# Redesigning a two-helix minibinder, replacement by replacement

The target is a DUF6869 domain-containing protein from Hyphomicrobium.

Target sequence: MVRSNDQRPERSAKPRSGSGAPADPQCRLPAEAWDGVCCGACPDHDWWDDDEVAASPPFCFGTSRALDPAHLARTYALGYKGGIKGNEERAWASRCVFAMVYDHPVAALEIIRMAIAYSETDWQVTLIGCGELESLLGRHDRKIIGAVEQMARESPKFRECLANVWRHGMPDDVWDRVLAASGRKPTA

Starting binder, the first reference: MSEEEREREKERLRRFLQELRNILAEIAEAAEDDEEGREDLKEDYREVKYLLYRVYRRLIRLDR

In silico complex, binder last:
Amino acid sequence: MVRSNDQRPERSAKPRSGSGAPADPQCRLPAEAWDGVCCGACPDHDWWDDDEVAASPPFCFGTSRALDPAHLARTYALGYKGGIKGNEERAWASRCVFAMVYDHPVAALEIIRMAIAYSETDWQVTLIGCGELESLLGRHDRKIIGAVEQMARESPKFRECLANVWRHGMPDDVWDRVLAASGRKPTA
Amino acid sequence: MSEEEREREKERLRRFLQELRNILAEIAEAAEDDEEGREDLKEDYREVKYLLYRVYRRLIRLDR
């Protein structure tokens, strides 16, 4: 007669709470996809002073250190936190992503996906959206739009980030797909 | 352009790049604290970002 030993509710204590919450995003690209990725952190580019190089591992061609995508993405997601001082400490990451947007769009998109997942505030997500995600789409439009659509279907946080992307250099068909993927209505 | 002129121009562009990155940091920090002004500050952020890309592209060309 006592039947209260129901095994408690199995819960879904937080089924939708922060579905973009800080689960560790695993890099989806194999190690060889990063071969030859240049982040501008090597002496051959002459863009860094010695203090900046010492503060971050080199990621360029021919260095003894492999690129660590998670470290890069996490550092990039922190962005400008702390203002100018934070920028000085983390500039290597934004510079690296910036260079990757230019020449390595598939790798850059993966870093951006991971950085969105690491972001802790809506402002960090917003900055990635109007920052390098927008630039990537403007430069490589058709090459990456399919992957962007898939990432937006999988991740509400990615979709929210995408909603901060304005049209910059995109052809009409790519822009329409960006609007749809982010849940925004097409302009008439 | 002589090698000395090229190195001088690269140094000017590196300094300008750092100034632009500092401006981005100031805009991002201001927008974090000012929810009402965020949309206008996002526009400013974009404008400086695209100028940064132009300076970066010019620097890369000189670095080859």

Every complex here was modelled and every binding outcome computed from those models; nothing was measured.

## L17Y with D63S

In helix 1 of the binder, L17 had no steady contact with the target. D63, near the end of helix 2, only grazed the target's H45, D46 and W47. This mutant put Y at 17 and S at 63.

Computed L17Y with D63S vs. the reference: positive for binding. Both replacements were carried forward. Y17 now rested against the target's W47, W48, R95 and F98, while S63 just brushed W47. Binder Y45 also gained an H-bond to Y80. An aromatic ring probably suits this aromatic patch, though the two replacements weren't separated.

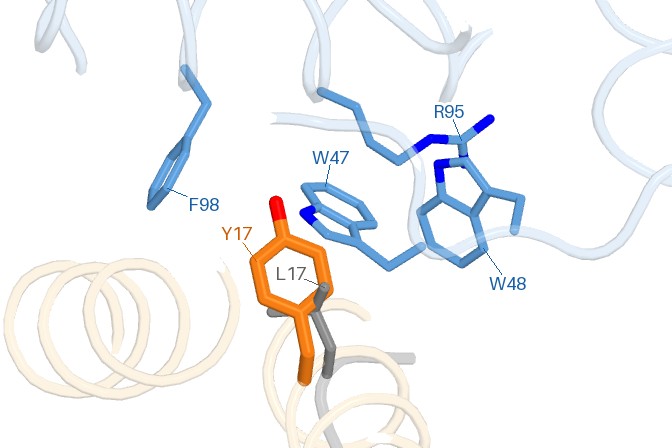
L17Y in close-up, with the old side chain in gray, the new one in orange and target residues W47, W48, R95 and F98 in blue. In every panel, a dashed line is a polar contact in that particular model; the discussion ignores those that don't recur across predictions.

## L52P

L52 sits well inside helix 2, where it leaned on the target's F98. This mutant changed nothing else.

Against the reference, L52P was predicted to leave the binder a much poorer binder, so L52 stayed. P52 only skimmed F98, and the H-bond from binder Y45 to Y80 disappeared. The likely reason is that proline disrupts a helix when placed in its middle, which can disturb neighbours as well as the replaced residue.

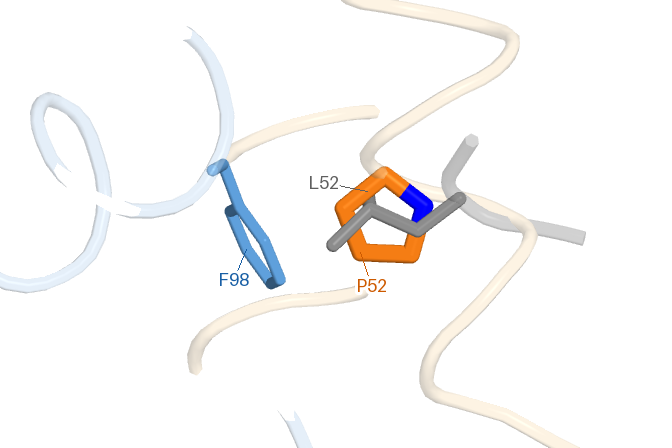
L52P in close-up beside target residue F98.

## R38Y, R46E and S63A

All three positions are in helix 2. R38 lay along the target's W123. R46 did much more: it formed a salt bridge with E134, an H-bond to the backbone of N164, and contacts with C130, E134 and W166. S63 scarcely met W47.

Under R38Y, R46E and S63A, the predicted affinity of this binder moved sharply downward, and the reference didn't change. The model gave no trustworthy placement, so there were no new contacts to read. R46E puts a negative charge where a positive one had faced E134, so repulsion is a plausible cause, but the other two replacements can't be cleared.

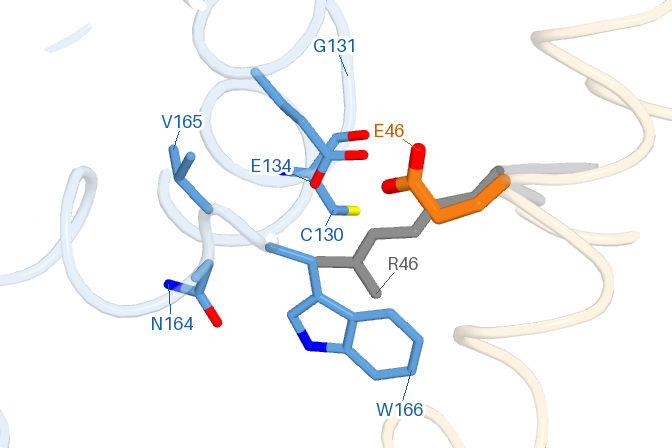
R46E laid onto the reference's pose, with target residues C130, G131, E134, N164, V165 and W166.

## R21E with A28Q

Both residues are in helix 1. R21 H-bonded to the target's S94 and rested on it. A28 nestled against Y80 and L127, and its own backbone H-bonded to W123.

The R21E/A28Q mutant looked like a far worse binder than the reference in the predictions, and was dropped. It did make new polar contacts: E21 formed a salt bridge with the target's R95, and Q28 H-bonded to the backbone of G79. But the backbone bond from position 28 to W123 was gone, as were binder A25's contact with Y80 and E32's with W123. Perhaps the bulkier Q28 upset a close fit.

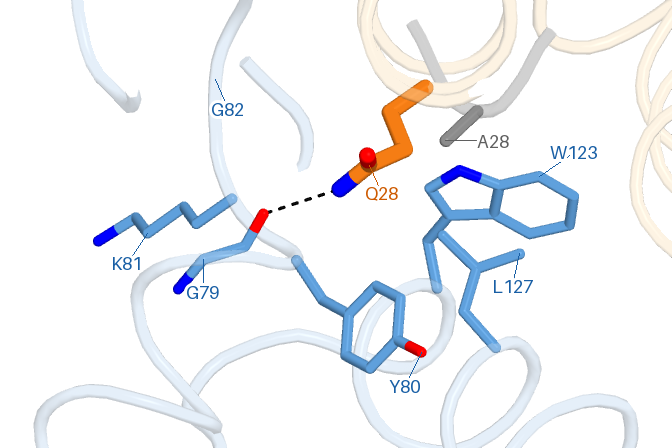
A28Q in close-up with target residues G79, Y80, K81, G82, W123 and L127.

## E26Y, E29R and Y45F

In helix 1, E26 touched the target's I84 only lightly and E29 sat against G83. In helix 2, Y45 H-bonded to Y80 and also covered L127 and C130.

If E26Y, E29R and Y45F were made, binding of this binder to the target would probably be badly compromised. The reference stood. No reliable pose emerged, so the contacts don't explain the result. Y45F does remove the hydroxyl needed for the bond to Y80, which may have contributed, but nothing here isolates it.

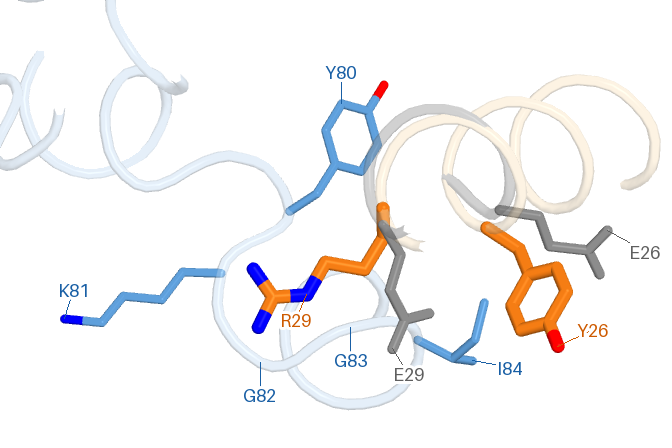
E29R and E26Y laid onto the reference's pose, with target residues Y80, K81, G82, G83 and I84.

## E29L, E32H and L52I

E29 and E32, both in helix 1, rested against the target's G83 and W123 respectively. L52 in helix 2 was on F98.

The E29L/E32H/L52I mutant was predicted to bind the target far less avidly than the reference, which was kept. Again the model was too uncertain to supply contacts. L52I is a mild change in size and polarity, so the loss of two acidic side chains is the larger chemical shift, but blame can't be assigned.

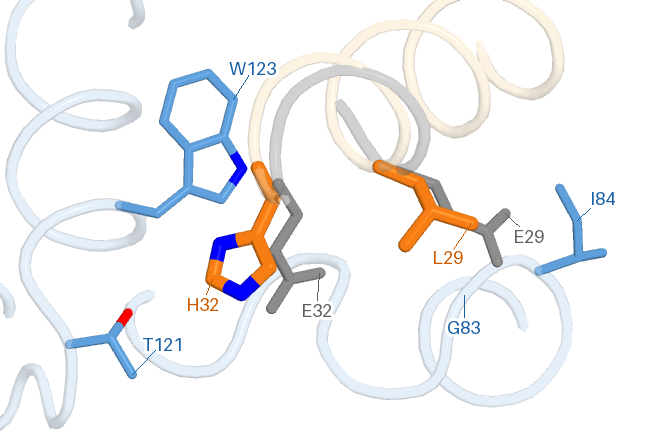
E29L and E32H laid onto the reference's pose, with target residues G83, I84, T121 and W123.

## E43I

E43, in helix 2, had no lasting contact with the target in the reference.

Computed E43I vs. the reference: flat for binding, so E43 was retained. I43 did find the target's W166, a reasonable partner for a greasy side chain, and binder K42 reached C130. Against that, Y45 lost its H-bond to Y80 and R21 came close to R95, which carries the same charge. The gains and losses may simply have cancelled.

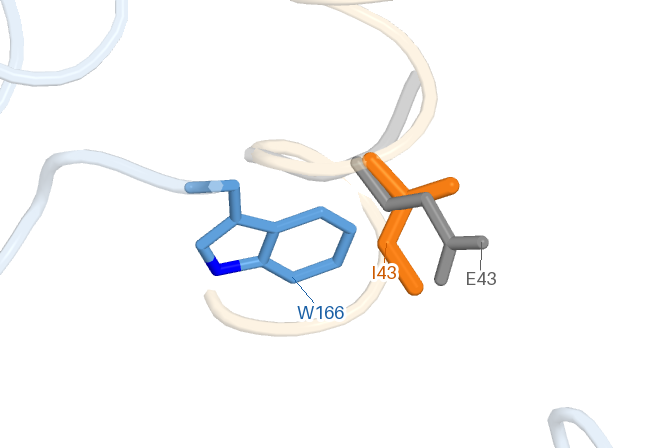
E43I in close-up at target residue W166, with the old binder laid onto the new pose.

## L24R with R46F

L24, in helix 1, barely met the target's Y80. R46, in helix 2, still held its salt bridge with E134, its H-bond to the backbone of N164, and its contacts with C130 and W166.

Against the reference, L24R with R46F was predicted to leave the binder a far poorer binder, and neither replacement was kept. No dependable pose came out. F46 can't form a salt bridge with E134, a likely cost, but R24 arrived at the same time and can't be judged from this mutant.

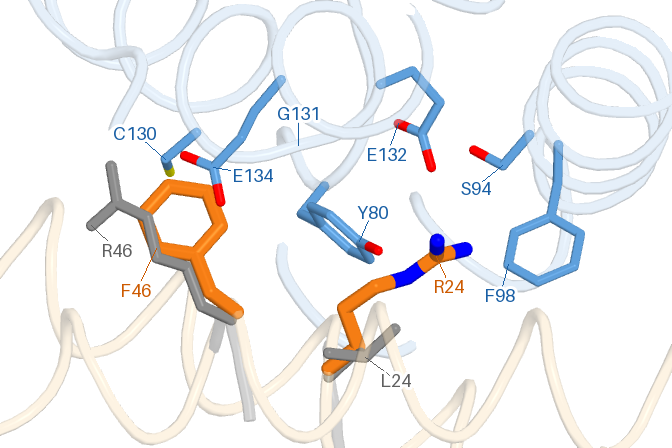
R46F and L24R laid onto the reference's pose, with target residues Y80, S94, F98, C130, G131, E132 and E134.

## L24K

Here position 24 changed alone, from a leucine that made only slight contact with the target's Y80.

Under L24K, the predicted affinity of this binder moved upward, and K24 joined the reference. The new side chain made light contact with Y80 and E132. Elsewhere, binder R21 and Y53 gained H-bonds to the backbones of A91 and F98, A25 moved from Y80 and N87 to I84, and Y17 let go of R95. A positive charge near the target's acidic E132 is the simplest explanation.

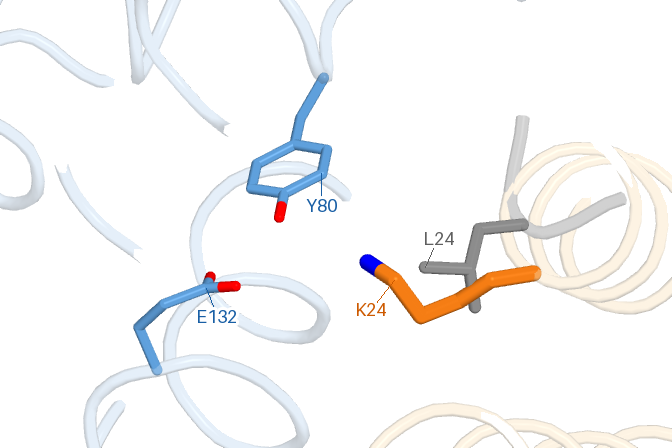
L24K in close-up with target residues Y80 and E132.

## L52Q with I60M

Both positions are in helix 2. L52 contacted the target's F98, and I60 had no steady partner.

The L52Q/I60M mutant looked like neither a better nor a worse binder than the reference in the predictions, and wasn't adopted. Q52 stayed on F98, and M60 picked up Y102. In helix 1, Y17 regained R95 and A25 regained Y80, but R21 lost its bond to the backbone of A91. Contacts were mostly traded, which fits a flat result.

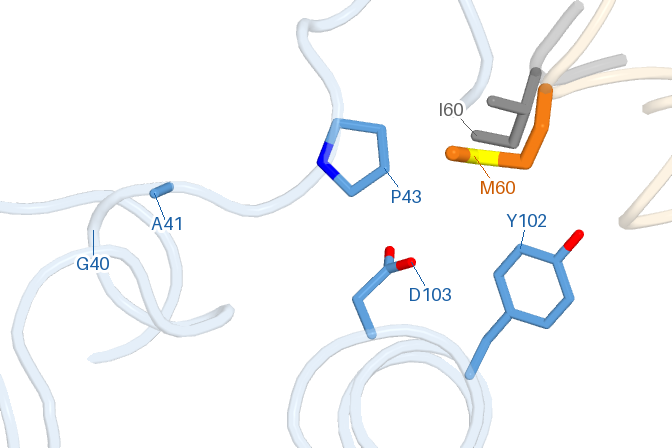
I60M in close-up with target residues G40, A41, P43, Y102 and D103.

## E26A, K49H and Y56F

E26 in helix 1 only brushed the target's I84. In helix 2, K49 had a salt bridge with E134 and H-bonds to S135 and to the backbones of C130 and G131, while Y56 lay against F98, A99 and Y102.

If E26A, K49H and Y56F were made, binding of this binder to the target would probably be about the same, and the reference was unchanged. H49 gave up the salt bridge but kept bonds to S135 and the G131 backbone, and added contact with F98 and E132. F56 kept its partners and reached W47 and W48. A26 touched nothing steadily. Y56 had shown no H-bond to the target, so losing its hydroxyl may have cost little.

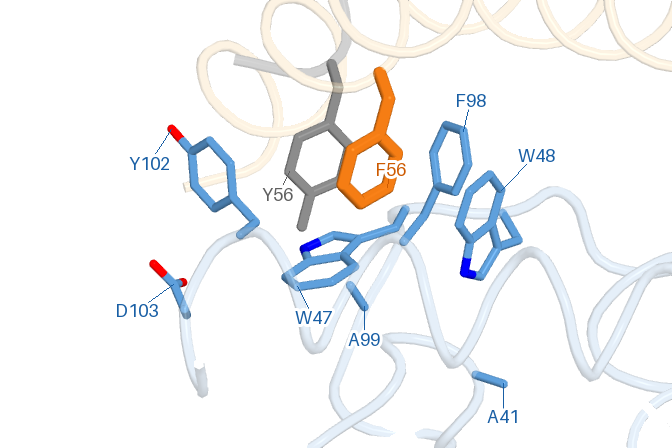
Y56F in close-up with target residues A41, W47, W48, F98, A99, Y102 and D103.

## K10L, Y53F and Y56F

K10 in helix 1 was only just in reach of the target's D46. Y53 in helix 2 H-bonded to the backbone of F98 and touched F98, V101 and S135. Y56 was on F98, A99 and Y102.

The K10L/Y53F/Y56F mutant was predicted to bind the target less avidly than the reference, and was set aside. F53 contacted F98 and Y102 without the H-bond, L10 had no steady contact, and K49 lost its bond to S135. F56 kept its neighbours and added W47. The lost polar contacts are the likelier cause, with K10L and Y53F both under suspicion.

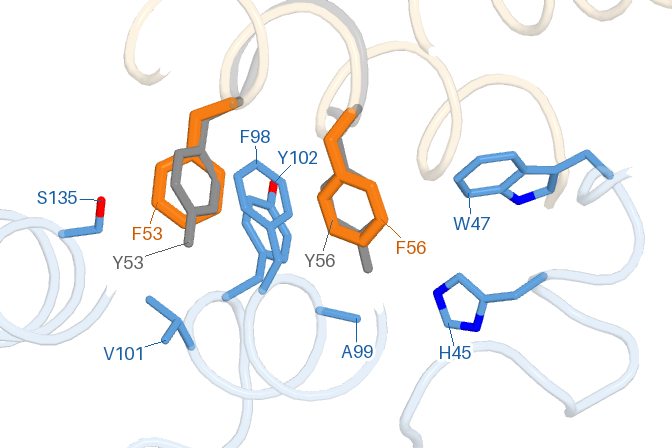
Y56F and Y53F in close-up with target residues H45, W47, F98, A99, V101, Y102 and S135.

## L52K, Y53F and R57Q

These three share helix 2. L52 was on the target's F98, Y53 bonded to the F98 backbone, and R57 H-bonded to Y102 and lay against it, despite having the like-charged R139 nearby.

Computed L52K, Y53F and R57Q vs. the reference: strongly negative for binding, and none was kept. K52 still met F98, and Q57 still met Y102 but without an H-bond. F53 lost its bond too, and R21 in helix 1 lost those to S94 and the A91 backbone. Fewer H-bonds is a fair reading, though the shares are unknown.

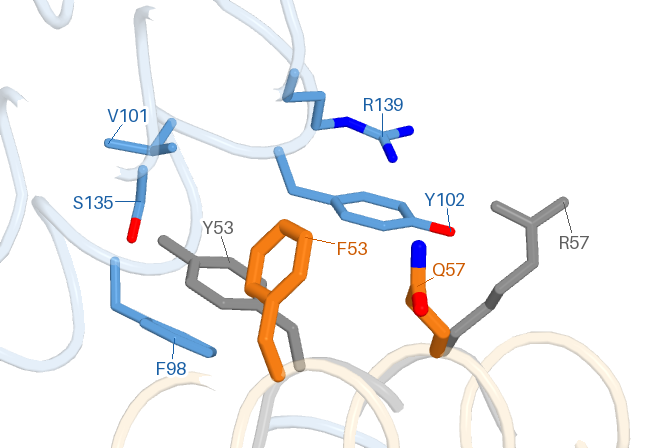
Y53F and R57Q in close-up with target residues F98, V101, Y102, S135 and R139.

## R46K

This mutant tested R46 by itself, swapping one positive side chain for another. R46 had its usual partners on the target: E134, the N164 backbone, C130 and W166.

Against the reference, R46K was predicted to leave the binder a far poorer binder, so R46 remained. The pose was too uncertain to show what K46 did. Since the charge was conserved, charge alone evidently wasn't enough in the model; arginine's larger group, able to form more H-bonds, probably matters.

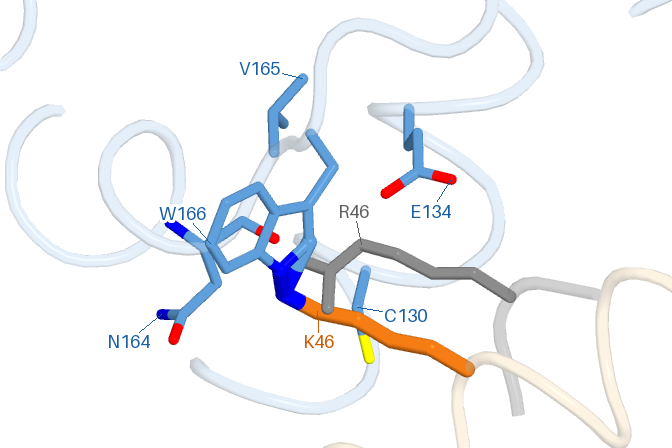
R46K in close-up with target residues C130, E134, N164, V165 and W166.

## E35P, K49H and L52Q

E35, near the start of helix 2, had no steady contact. K49 held E134, S135 and the backbones of C130 and G131 on the target, and L52 held F98.

Under E35P, K49H and L52Q, the predicted affinity of this binder moved upward, and all three entered the reference. P35 still touched nothing steadily. H49 bonded to S135 and the G131 backbone and met F98 and E132; Q52 stayed on F98. In helix 1, N22 bonded to N87, and A25 returned to Y80 and N87. Proline is generally easier to accommodate near a helix's start than in its middle, but the contacts don't show which replacement helped.

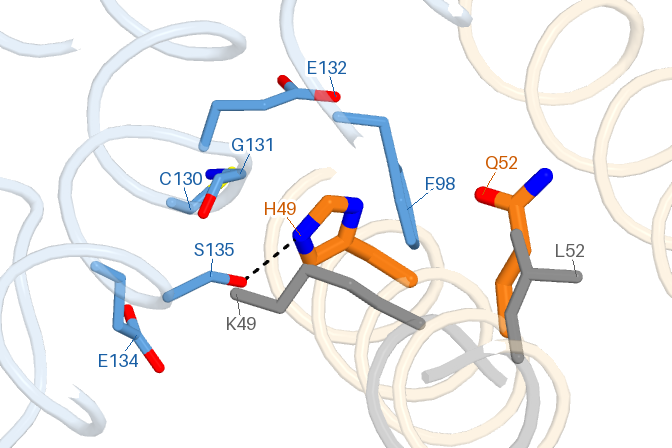
K49H and L52Q in close-up with target residues F98, C130, G131, E132, E134 and S135.

## E32R with Y56D

E32 in helix 1 lightly touched the target's Y80. Y56 in helix 2 was surrounded by W47, F98, A99 and Y102.

The E32R/Y56D mutant looked like a far worse binder than the reference in the predictions, and was rejected. R32 actually gained contacts, with an H-bond to the G82 backbone and a place against W123. D56 retained only F98. A small, charged side chain is a poor substitute for an aromatic ring in such a greasy spot, which probably accounts for much of the loss.

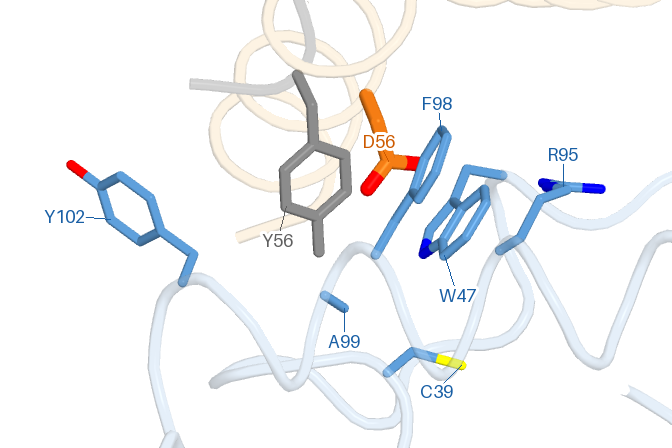
Y56D in close-up with target residues C39, W47, R95, F98, A99 and Y102.

## R21M, A31G and Y50R

In helix 1, R21 rested on the target's A91 and A31 on W123. In helix 2, Y50 sat against H168.

If R21M, A31G and Y50R were made, binding of this binder to the target would probably be improved, so all three were carried forward. M21 settled on S94 and R95, G31 barely reached W123, and R50 kept H168 while forming a salt bridge with E134. Binder E26 met I84 and L41 met W123, while N22 lost its bond to N87. The new opposite-charge pair is an attractive explanation, but not an isolated one.

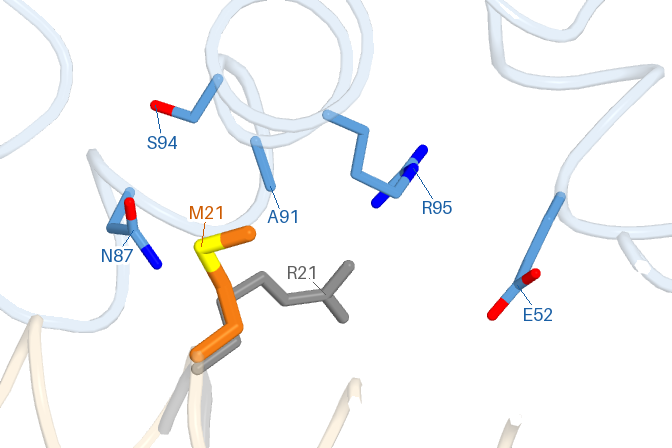
R21M in close-up with target residues E52, N87, A91, S94 and R95.

## Y17T, R38V and R57M

Y17 in helix 1 covered the target's W48, R95 and F98. In helix 2, R38 lay on W123 and R57 on Y102.

The Y17T/R38V/R57M mutant was predicted to bind the target far less avidly than the reference, which therefore stood. No believable pose was produced. T17 is too small to replace the tyrosine's aromatic surface, and two positive charges vanished as well; any of these could have hurt.

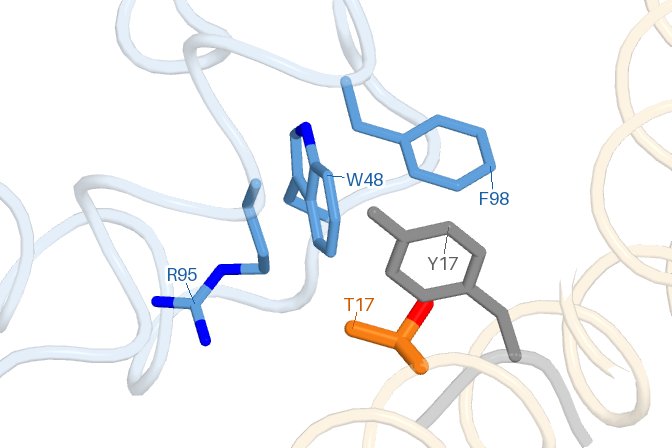
Y17T laid onto the reference's pose, with target residues W48, R95 and F98.

## The overall best

The best design was the reference left by R21M, A31G and Y50R. It also carries L17Y, L24K, E35P, K49H, L52Q and D63S, and was predicted to bind far better than the starting binder.

Final binder: MSEEEREREKERLRRFYQELMNIKAEIAEAGEDDPEGREDLKEDYREVHRLQYRVYRRLIRLSR

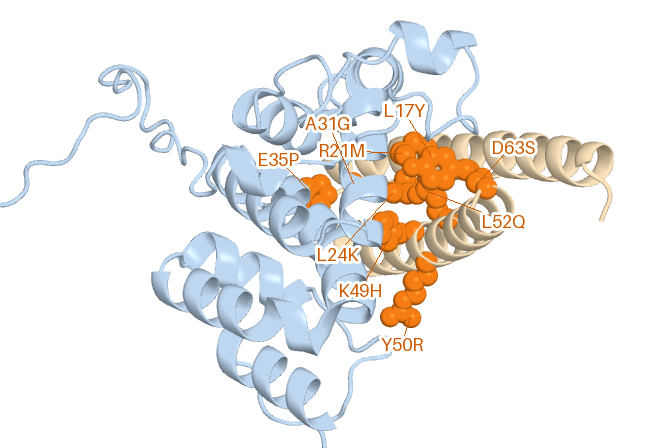
The whole final complex, with the target in pale blue, the binder in pale orange and the side chains that differ from the start as orange spheres.

## What this target wants from a binder

The predictions favor an arginine at 46 above all. It faces the target's E134, the N164 backbone, C130 and W166, and E, F and K all accompanied large losses, with K tested alone. Around E132 and E134, positive charge looks useful: K24 helped by itself, and R50 arrived in an improved group.

The target's W47, W48, F98 and Y102 favor aromatic side chains. Keep Y17, and keep Y or F at 56, avoiding a small acid there. Y53 is the safer choice over F, because its H-bond to the F98 backbone was missing in two weakened mutants, though other replacements came with it. Y45, R38 and R57 are also best left alone, with the same doubt.

Along helix 1, keep A28 small and be cautious about changing E29 and E32, whose replacements only appeared in losing groups. M21 fits the final design, whereas E21 came with a loss; neither was isolated. Position 52 accepts Q but not proline, and H49 is compatible with the best design. Positions 43 and 60 seem forgiving, so they are poor places to look for large gains.